Researcher: The site on this bacterial alpha/beta hydrolase mixes hydrophobic helix surfaces with acidic and basic side chains. How does a 64-residue minibinder cover the greasy parts while accommodating the charges?

The target sequence is: MKNASSVLRPSSTRDTGIELPEPASLIQATSDEDTVIHVRRHGNPAGPRVVLSHGNGLAIDAYYPFWSLLLDEFDVLVFDLRSHGWNDRGSLREHTVVSFVRDHDAVLKAIGDRWGNKPVIGLYHSVACLAPLLSEELSTHYAGLVLFDPPIARRLKPTFQAFEEAITKAERGIRRRAHRFDSIEQFVELLGFVPMFRNLVSGGRELIAQTTLQPLADDMGYELRCPPEYEAQIAAYAGVLAVMVDYTTLERPVKVLGADPTMPSAYLPATHVSDFVTVDYDFLPETTHFLQLEQPDACRDVVIEFLRERNLV

The starting binder is: MGEHNPEEAKRIFMRLLMELGEEQLARLYASGTRKKIRRLGEKFFEYFGDPEKLEEFIRKFFNQ

Computed backbone of the complex, before any changes:
């Protein structure tokens, strides 16, 4: 017997050795007349509330090795970006960071409307960090944020150049990716040749493959739920908007946890934003851009430390 | 089609940003609200594949 969550969930992840839990509750946030974002509640509803979303091209269920560590103590709410994971593919024309902000605001409103208001900590990775950072309702939505390897550029011209070069390299890599595969196993094998996916926790590549692929009709194989063209468009768009964000004027405590800048595939050059009053920066040694999927325990510990230091738990 | 070139649009934006003097850059950051940044994002995408319109808009945006 299938319930609504079973119908919406991408392919089974049983081959990974990682079993994704059924959500305790599922709601739909309507961003505009045609866009629905599914929001799933897990964990301890009596605990402090955290809301999570994922990096470009991925799915929030690929992050389960990280957010599973929060379930005993936290009221955990997860959602996918539009055209990712549990959400239907939208049009390429509307696949923009501004749309992500609109979706994000609808999600936070829906959470409050359905499960009541309490302080919320946002836990966002990569490009998804721009959604709360560009929300006019940031201080209404959040008591604090932890941002994992966000697209940050300091407001100095040499930093802009280095950031632009990194984004251009990433864009070109994304556009060269295959987007259709004969099997999930084929995609897992290909991920194994990509340096940024070689340090994932056990089962991590398989989980990425199973959560980011969908079957094609008539047993014709698999395709990415977020196609490379969509992902590349977001990379370019985020590159433009990230340089405009003023991290020094945020109204709430923000922790930034970056990847190791000496490792290959670090999304951003090493920058120290610690001289900003409201932004607390550190990096996690020996991680790449996918630090939550590489060292989930260490990422959880940073979240807990930040919350305790700021009296948010 | 060839009108969707996000890399070129990003390069135009970054080139124009790099052309600003220190005073202009400081004013840009002092006046940059989340609403204005989102408006930039809307126009950046609206003018995808029309580099002349995009450049004209960015120059206007940087001067406000």
């Amino acid at each position: 017997m299938k319930n609504a969550s079973s119908v919406l969930r991408p392919s089974s992840t049983r081959d990974t050795g990682i079993e994704l839990p059924e959500p305790a509750s599922l709601i739909q946030a309507t961003s505009d007349e045609d866009t629905v974002i599914h929001v799933r509640r897990h964990g301890n509803p009596a605990g402090p509330r955290v809301v999570l979303s994922h990096g470009n091209g991925l799915a929030i269920d690929a992050y389960y090795p990280f957010w599973s560590l929060l379930l005993d103590e936290f009221d955990v709410l997860v959602f996918d970006l539009r055209s990712h994971g549990w959400n239907d593919r939208g049009s390429l024309r509307e696949h923009t960071v501004v749309s992500f902000v609109r979706d994000h605001d609808a999600v936070l409103k829906a959470i409050g409307d359905r499960w009541g208001n309490k302080p919320v900590i946002g836990l966002y990775h990569s490009v998804a960090c721009l959604a709360p950072l560009l929300s006019e309702e940031l201080s209404t939505h959040y008591a604090g944020l932890v941002l994992f390897d966000p697209p940050i550029a300091r407001r100095l011209k040499p930093t802009f150049q280095a950031f632009e070069e990194a984004i251009t390299k990433a864009e070109r890599g994304i556009r060269r990716r295959a987007h259709r595969f004969d099997s999930i196993e084929q995609f897992v094998e290909l991920l194994g040749f990509v340096p940024m996916f070689r340090n994932l926790v056990s089962g991590g590549r398989e989980l990425i493959a199973q959560t980011t692929l969908q079957p094609l009709a008539d047993d014709m194989g698999y395709e990415l739920r977020c196609p490379p063209e969509y992902e590349a468009q977001i990379a370019a768009y985020a590159g433009v908007l990230a340089v405009m964000v003023d991290y020094t004027t945020l109204e709430r405590p923000v922790k930034v946890l970056g990847a190791d800048p000496t490792m290959p595939s670090a999304y951003l050059p090493a920058t120290h934003v610690s001289d900003f009053v409201t932004v607390d920066y550190d990096f996690l040694p020996e991680t790449t851009h996918f630090l939550q999927l590489e060292q989930p325990d260490a990422c959880r510990d940073v979240v807990i430390e930040f919350l305790r230091e700021r009296n948010l738990v | 089609m060839g009108e969707h070139n996000p890399e070129e649009a990003k390069r135009i934006f970054m080139r124009l940003l790099m052309e600003l003097g220190e005073e202009q850059l400081a004013r840009l950051y002092a006046s940059g609200t989340r609403k204005k940044i989102r408006r930039l994002g809307e126009k950046f995408f609206e003018y995808f594949g029309d580099p002349e319109k995009l450049e004209e808009f960015i120059r206007k945006f940087f001067n406000q």

Modeller: We can compare variants with the working design, the highest-ranked binder so far. All structures and binding effects here are computed predictions, not experimental findings.

Researcher: What happens with the binder replacements E19→Q/K35→H?

Modeller: The pair ranks far lower. E19 in helix 1 only grazes target K157, while K35 in helix 3 rests against target E136. Both replacements remove a charge near an opposite one, which may cost attraction, but the variant has no reliable pose and neither can be blamed alone.

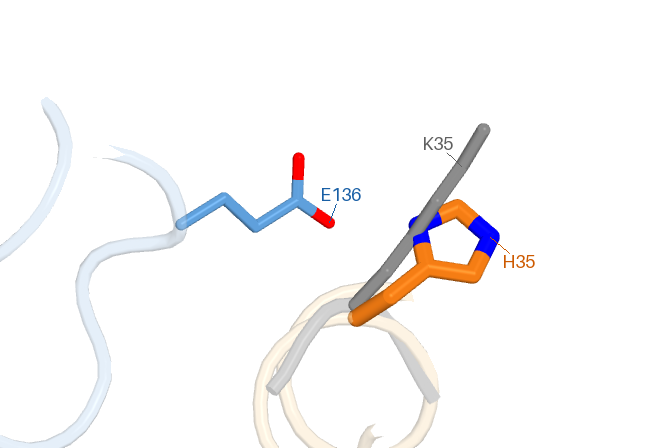
Binder K35→H beside target E136, with the old side chain gray, the new one orange and target residues blue. The close-ups each come from a single predicted structure, whose polar contacts are dashed; some don't hold up in repeat predictions, and the text doesn't count them.

Researcher: And F61→M, in helix 4?

Modeller: It comes out far behind in the prediction. Binder F61 lies against target M244, and with methionine there the complex cannot be modelled confidently. A flexible chain may fail to supply the ring's support, either to the interface or to the binder's fold.

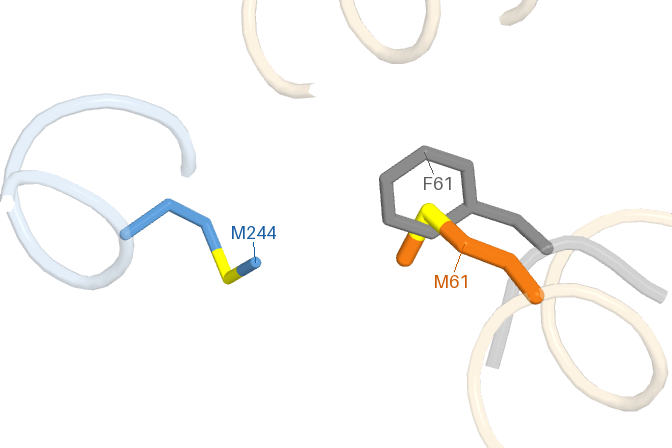
Binder F61→M beside target M244.

Researcher: How does L25→R/I37→M fare?

Modeller: It is predicted to bind much more weakly. Binder L25 touches target F160, and binder I37 nestles among target L134, L241 and M244. No dependable placement emerges afterward. Either charge beside an oily surface or the loss of isoleucine's branched shape could be responsible.

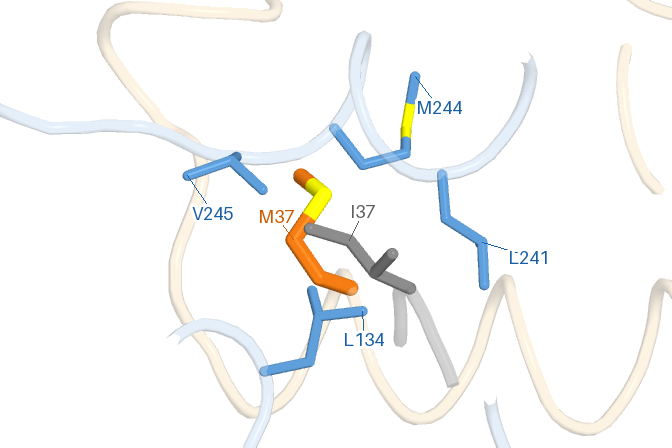
Binder I37→M with target L134, L241, M244 and V245.

Researcher: What about K10→S/E42→F?

Modeller: This ranks far lower, and its binding mode is uncertain. Binder K10 forms salt bridges with target E164 and E171, hydrogen-bonds to T168, and lies along I167, A236 and V240. Serine is probably too short for that work, although the bulky ring replacing binder E42, beside target V98, could also contribute.

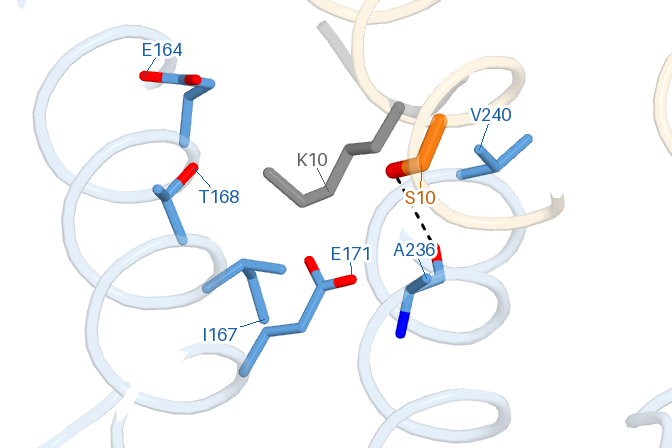
Binder K10→S with target E164, I167, T168, E171, A236 and V240.

Researcher: Does M14→K change anything?

Modeller: The variant falls far behind in the prediction. Binder M14, in helix 1, contacts target F160 and E164. Lysine might seem a partner for that glutamate, but no trustworthy pose results. Partly burying its charge may cost more than pairing could repay.

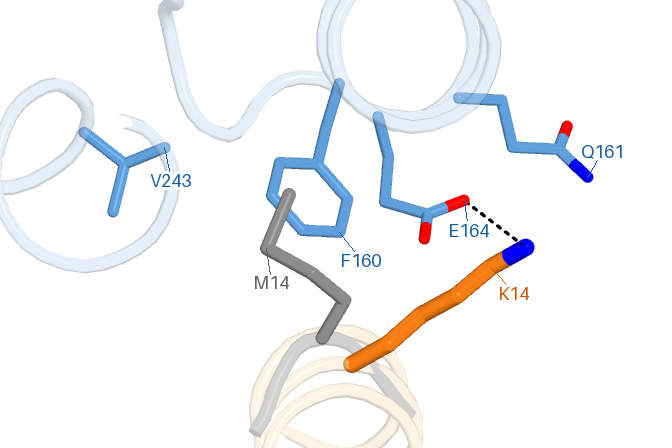
Binder M14→K with target F160, Q161, E164 and V243.

Researcher: And R38→H, in helix 3?

Modeller: Predicted binding is much weaker, with no clear docking arrangement. Binder R38 leans on target V101 and L134, hydrogen-bonds to the L134 backbone and makes a salt bridge with E136. Histidine, shorter and mostly neutral, probably cannot combine those roles.

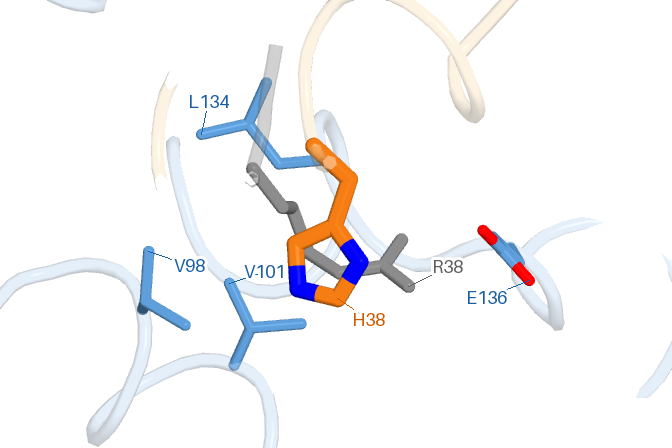
Binder R38→H with target V98, V101, L134 and E136.

Researcher: What does M14→F do?

Modeller: It ranks higher and becomes the working design. Phenylalanine gives up methionine's contact with target F160, keeps E164, and reaches F163, G239, V240 and V243. The broad ring appears to fill a largely hydrophobic space between target helices. Binder K35 also gains a backbone hydrogen bond to target E136.

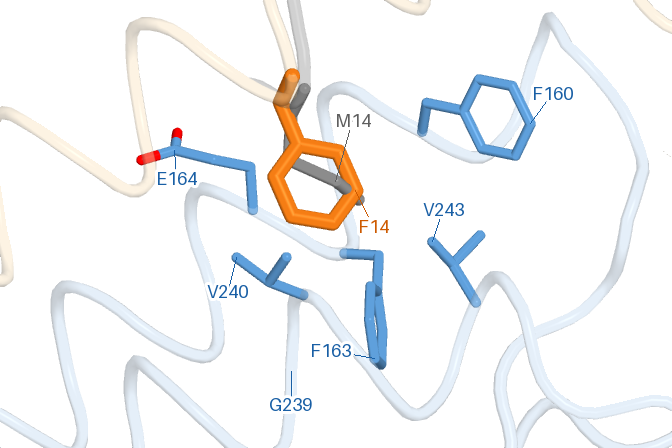
Binder M14→F with target F160, F163, E164, G239, V240 and V243.

Researcher: From there, what about F14→N?

Modeller: That is predicted to bind far more weakly. Of the ring's target partners, asparagine retains only E164, so it seems too small and polar for this space. Elsewhere, binder Y29 picks up target R154, but binder E7, M18 and L25 lose contact with target T168, Q161 and F160, respectively.

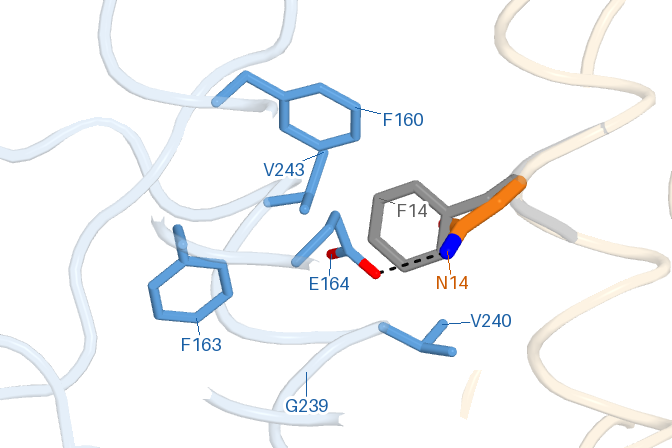
Binder F14→N with target F160, F163, E164, G239, V240 and V243.

Researcher: How does L20→E/G41→Y compare?

Modeller: It ranks far lower and cannot be placed reliably. Binder L20, in a loop, hydrogen-bonds to target K157 through its backbone, which glutamate could in principle also do. Binder G41 skims target V98, Y237 and L241, so tyrosine may lack room there. The two effects are not separated.

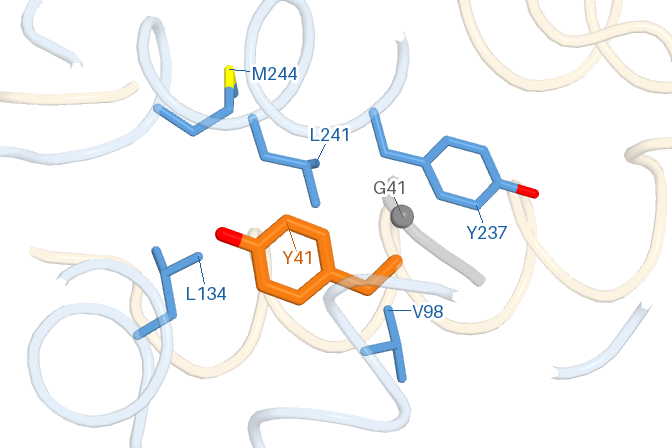
Binder G41→Y with target V98, L134, Y237, L241 and M244.

Researcher: And F14→M/F45→I?

Modeller: The prediction puts it far behind, without a credible pose. Position 14 returns to the less favored methionine, while isoleucine replaces a ring touching target T96 and Y237. The starting binder does dock with M14, and differs from this variant only at position 45, so isoleucine probably adds a penalty of its own.

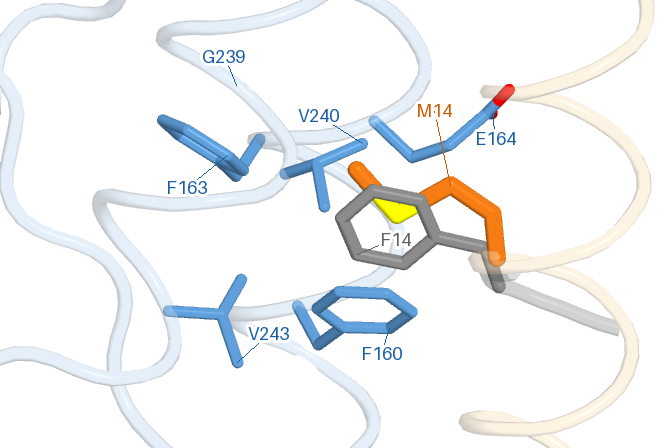
Binder F14→M with target F160, F163, E164, G239, V240 and V243.

Researcher: What happens with L28→Y/R38→Y?

Modeller: It ranks lower. Binder position 28 touches target M244 with either side chain. Binder Y38 meets target V98 and V101 but lacks arginine's salt bridge to E136 and hydrogen bond to the L134 backbone. Those losses are a plausible cause, though a cost at position 28 remains possible.

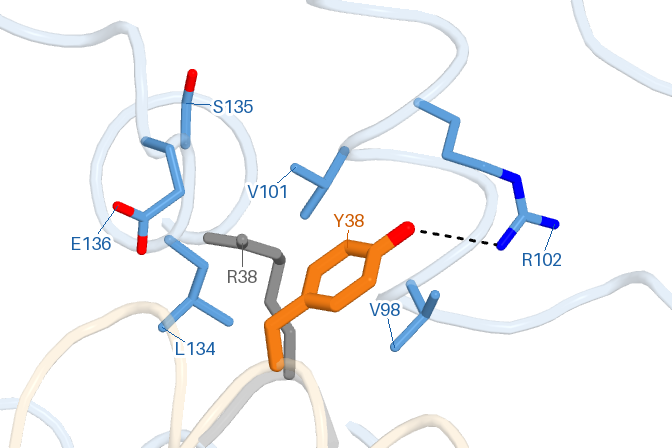
Binder R38→Y with target V98, V101, R102, L134, S135 and E136.

Researcher: How about F45→N?

Modeller: This comes out ahead in the prediction and joins F14 in the working design. Asparagine keeps the contact with target T96 and trades packing against Y237 for hydrogen bonds with R93, involving the backbone of each residue. This part of the site seems to suit a compact polar group. Binder E7 also gains a salt bridge with target R175.

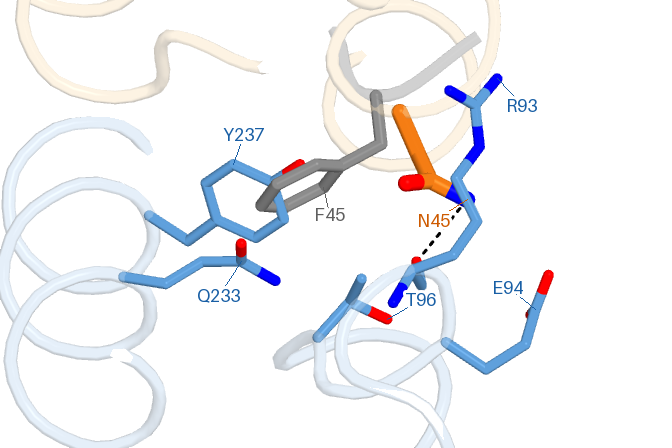
Binder F45→N with target R93, E94, T96, Q233 and Y237.

Researcher: And F13→V, in helix 1?

Modeller: Much weaker binding is predicted. Binder F13 spans target V240, V243 and M244, whereas valine reaches only V240, probably leaving that patch poorly covered. Binder L17 also loses target V243, and binder R34 exchanges its hydrogen bond to the target L133 backbone for simple packing.

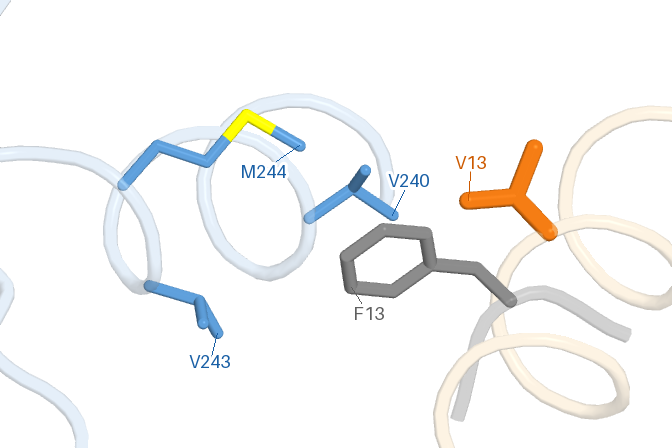
Binder F13→V with target V240, V243 and M244.

Researcher: What does F44→V/F48→W give?

Modeller: It ranks about level, so the working design stays. Valine at binder position 44 keeps target Y237 but loses V240, as does binder F14 its own V240 contact. At loop position 48, tryptophan meets target Y237 where phenylalanine meets R93. Gains and losses may cancel, or both may be small.

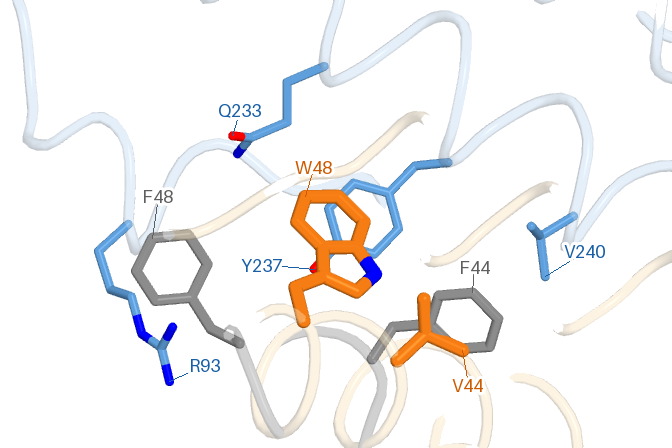
Binder F44→V/F48→W with target R93, Q233, Y237 and V240.

Researcher: And F44→L/F48→A?

Modeller: The pair is predicted to bind more tightly and is carried forward. Leucine keeps both target Y237 and V240, while alanine leaves R93 and only brushes Y237. Binder H4, Y29 and L40 gain contacts with target R93, V243 and V240, respectively, although binder F13 loses target M244. Less bulk may let the binder settle differently, but neither replacement earns the credit alone.

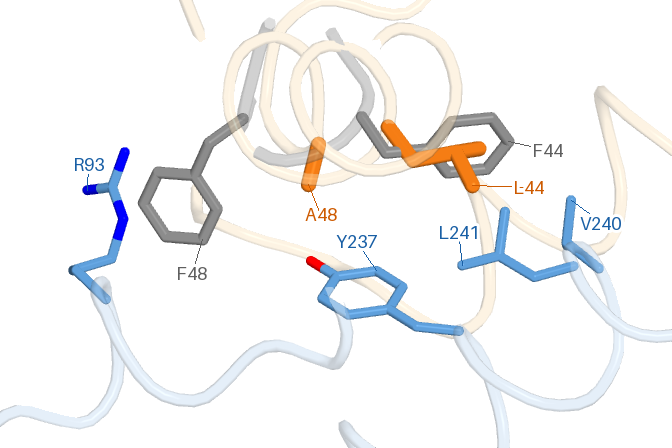
Binder F44→L/F48→A with target R93, Y237, V240 and L241.

Researcher: Which design ranks highest overall?

Modeller: The one carrying M14→F/F44→L/F45→N/F48→A. It ranks far higher than the start, and its interface is predicted with confidence.

Its sequence is: MGEHNPEEAKRIFFRLLMELGEEQLARLYASGTRKKIRRLGEKLNEYAGDPEKLEEFIRKFFNQ

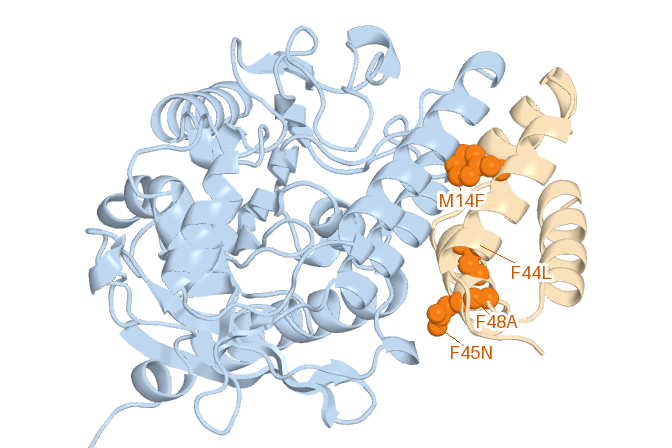
The whole final complex, with the target pale blue, the binder pale orange and side chains that differ from the start as orange spheres.

Researcher: So what does this target want from a binder?

Modeller: The predictions favor a hydrophobic center, with phenylalanines at binder positions 13 and 14 against the surface around target V240. They favor arginine at 38, reaching target E136 and the L134 backbone, and phenylalanine at 61 against target M244. Near target R93 and Y237, they prefer asparagine at 45 and the combination of leucine at 44 with alanine at 48.

Binder K10, between target glutamates, hydrophobic L25 and I37, and tiny G41 also look worth keeping, though that evidence comes from paired replacements. The predictions argue against lysine or asparagine at 14, shrinking 13 to valine, methionine at 61, and giving up arginine's reach and charge at 38.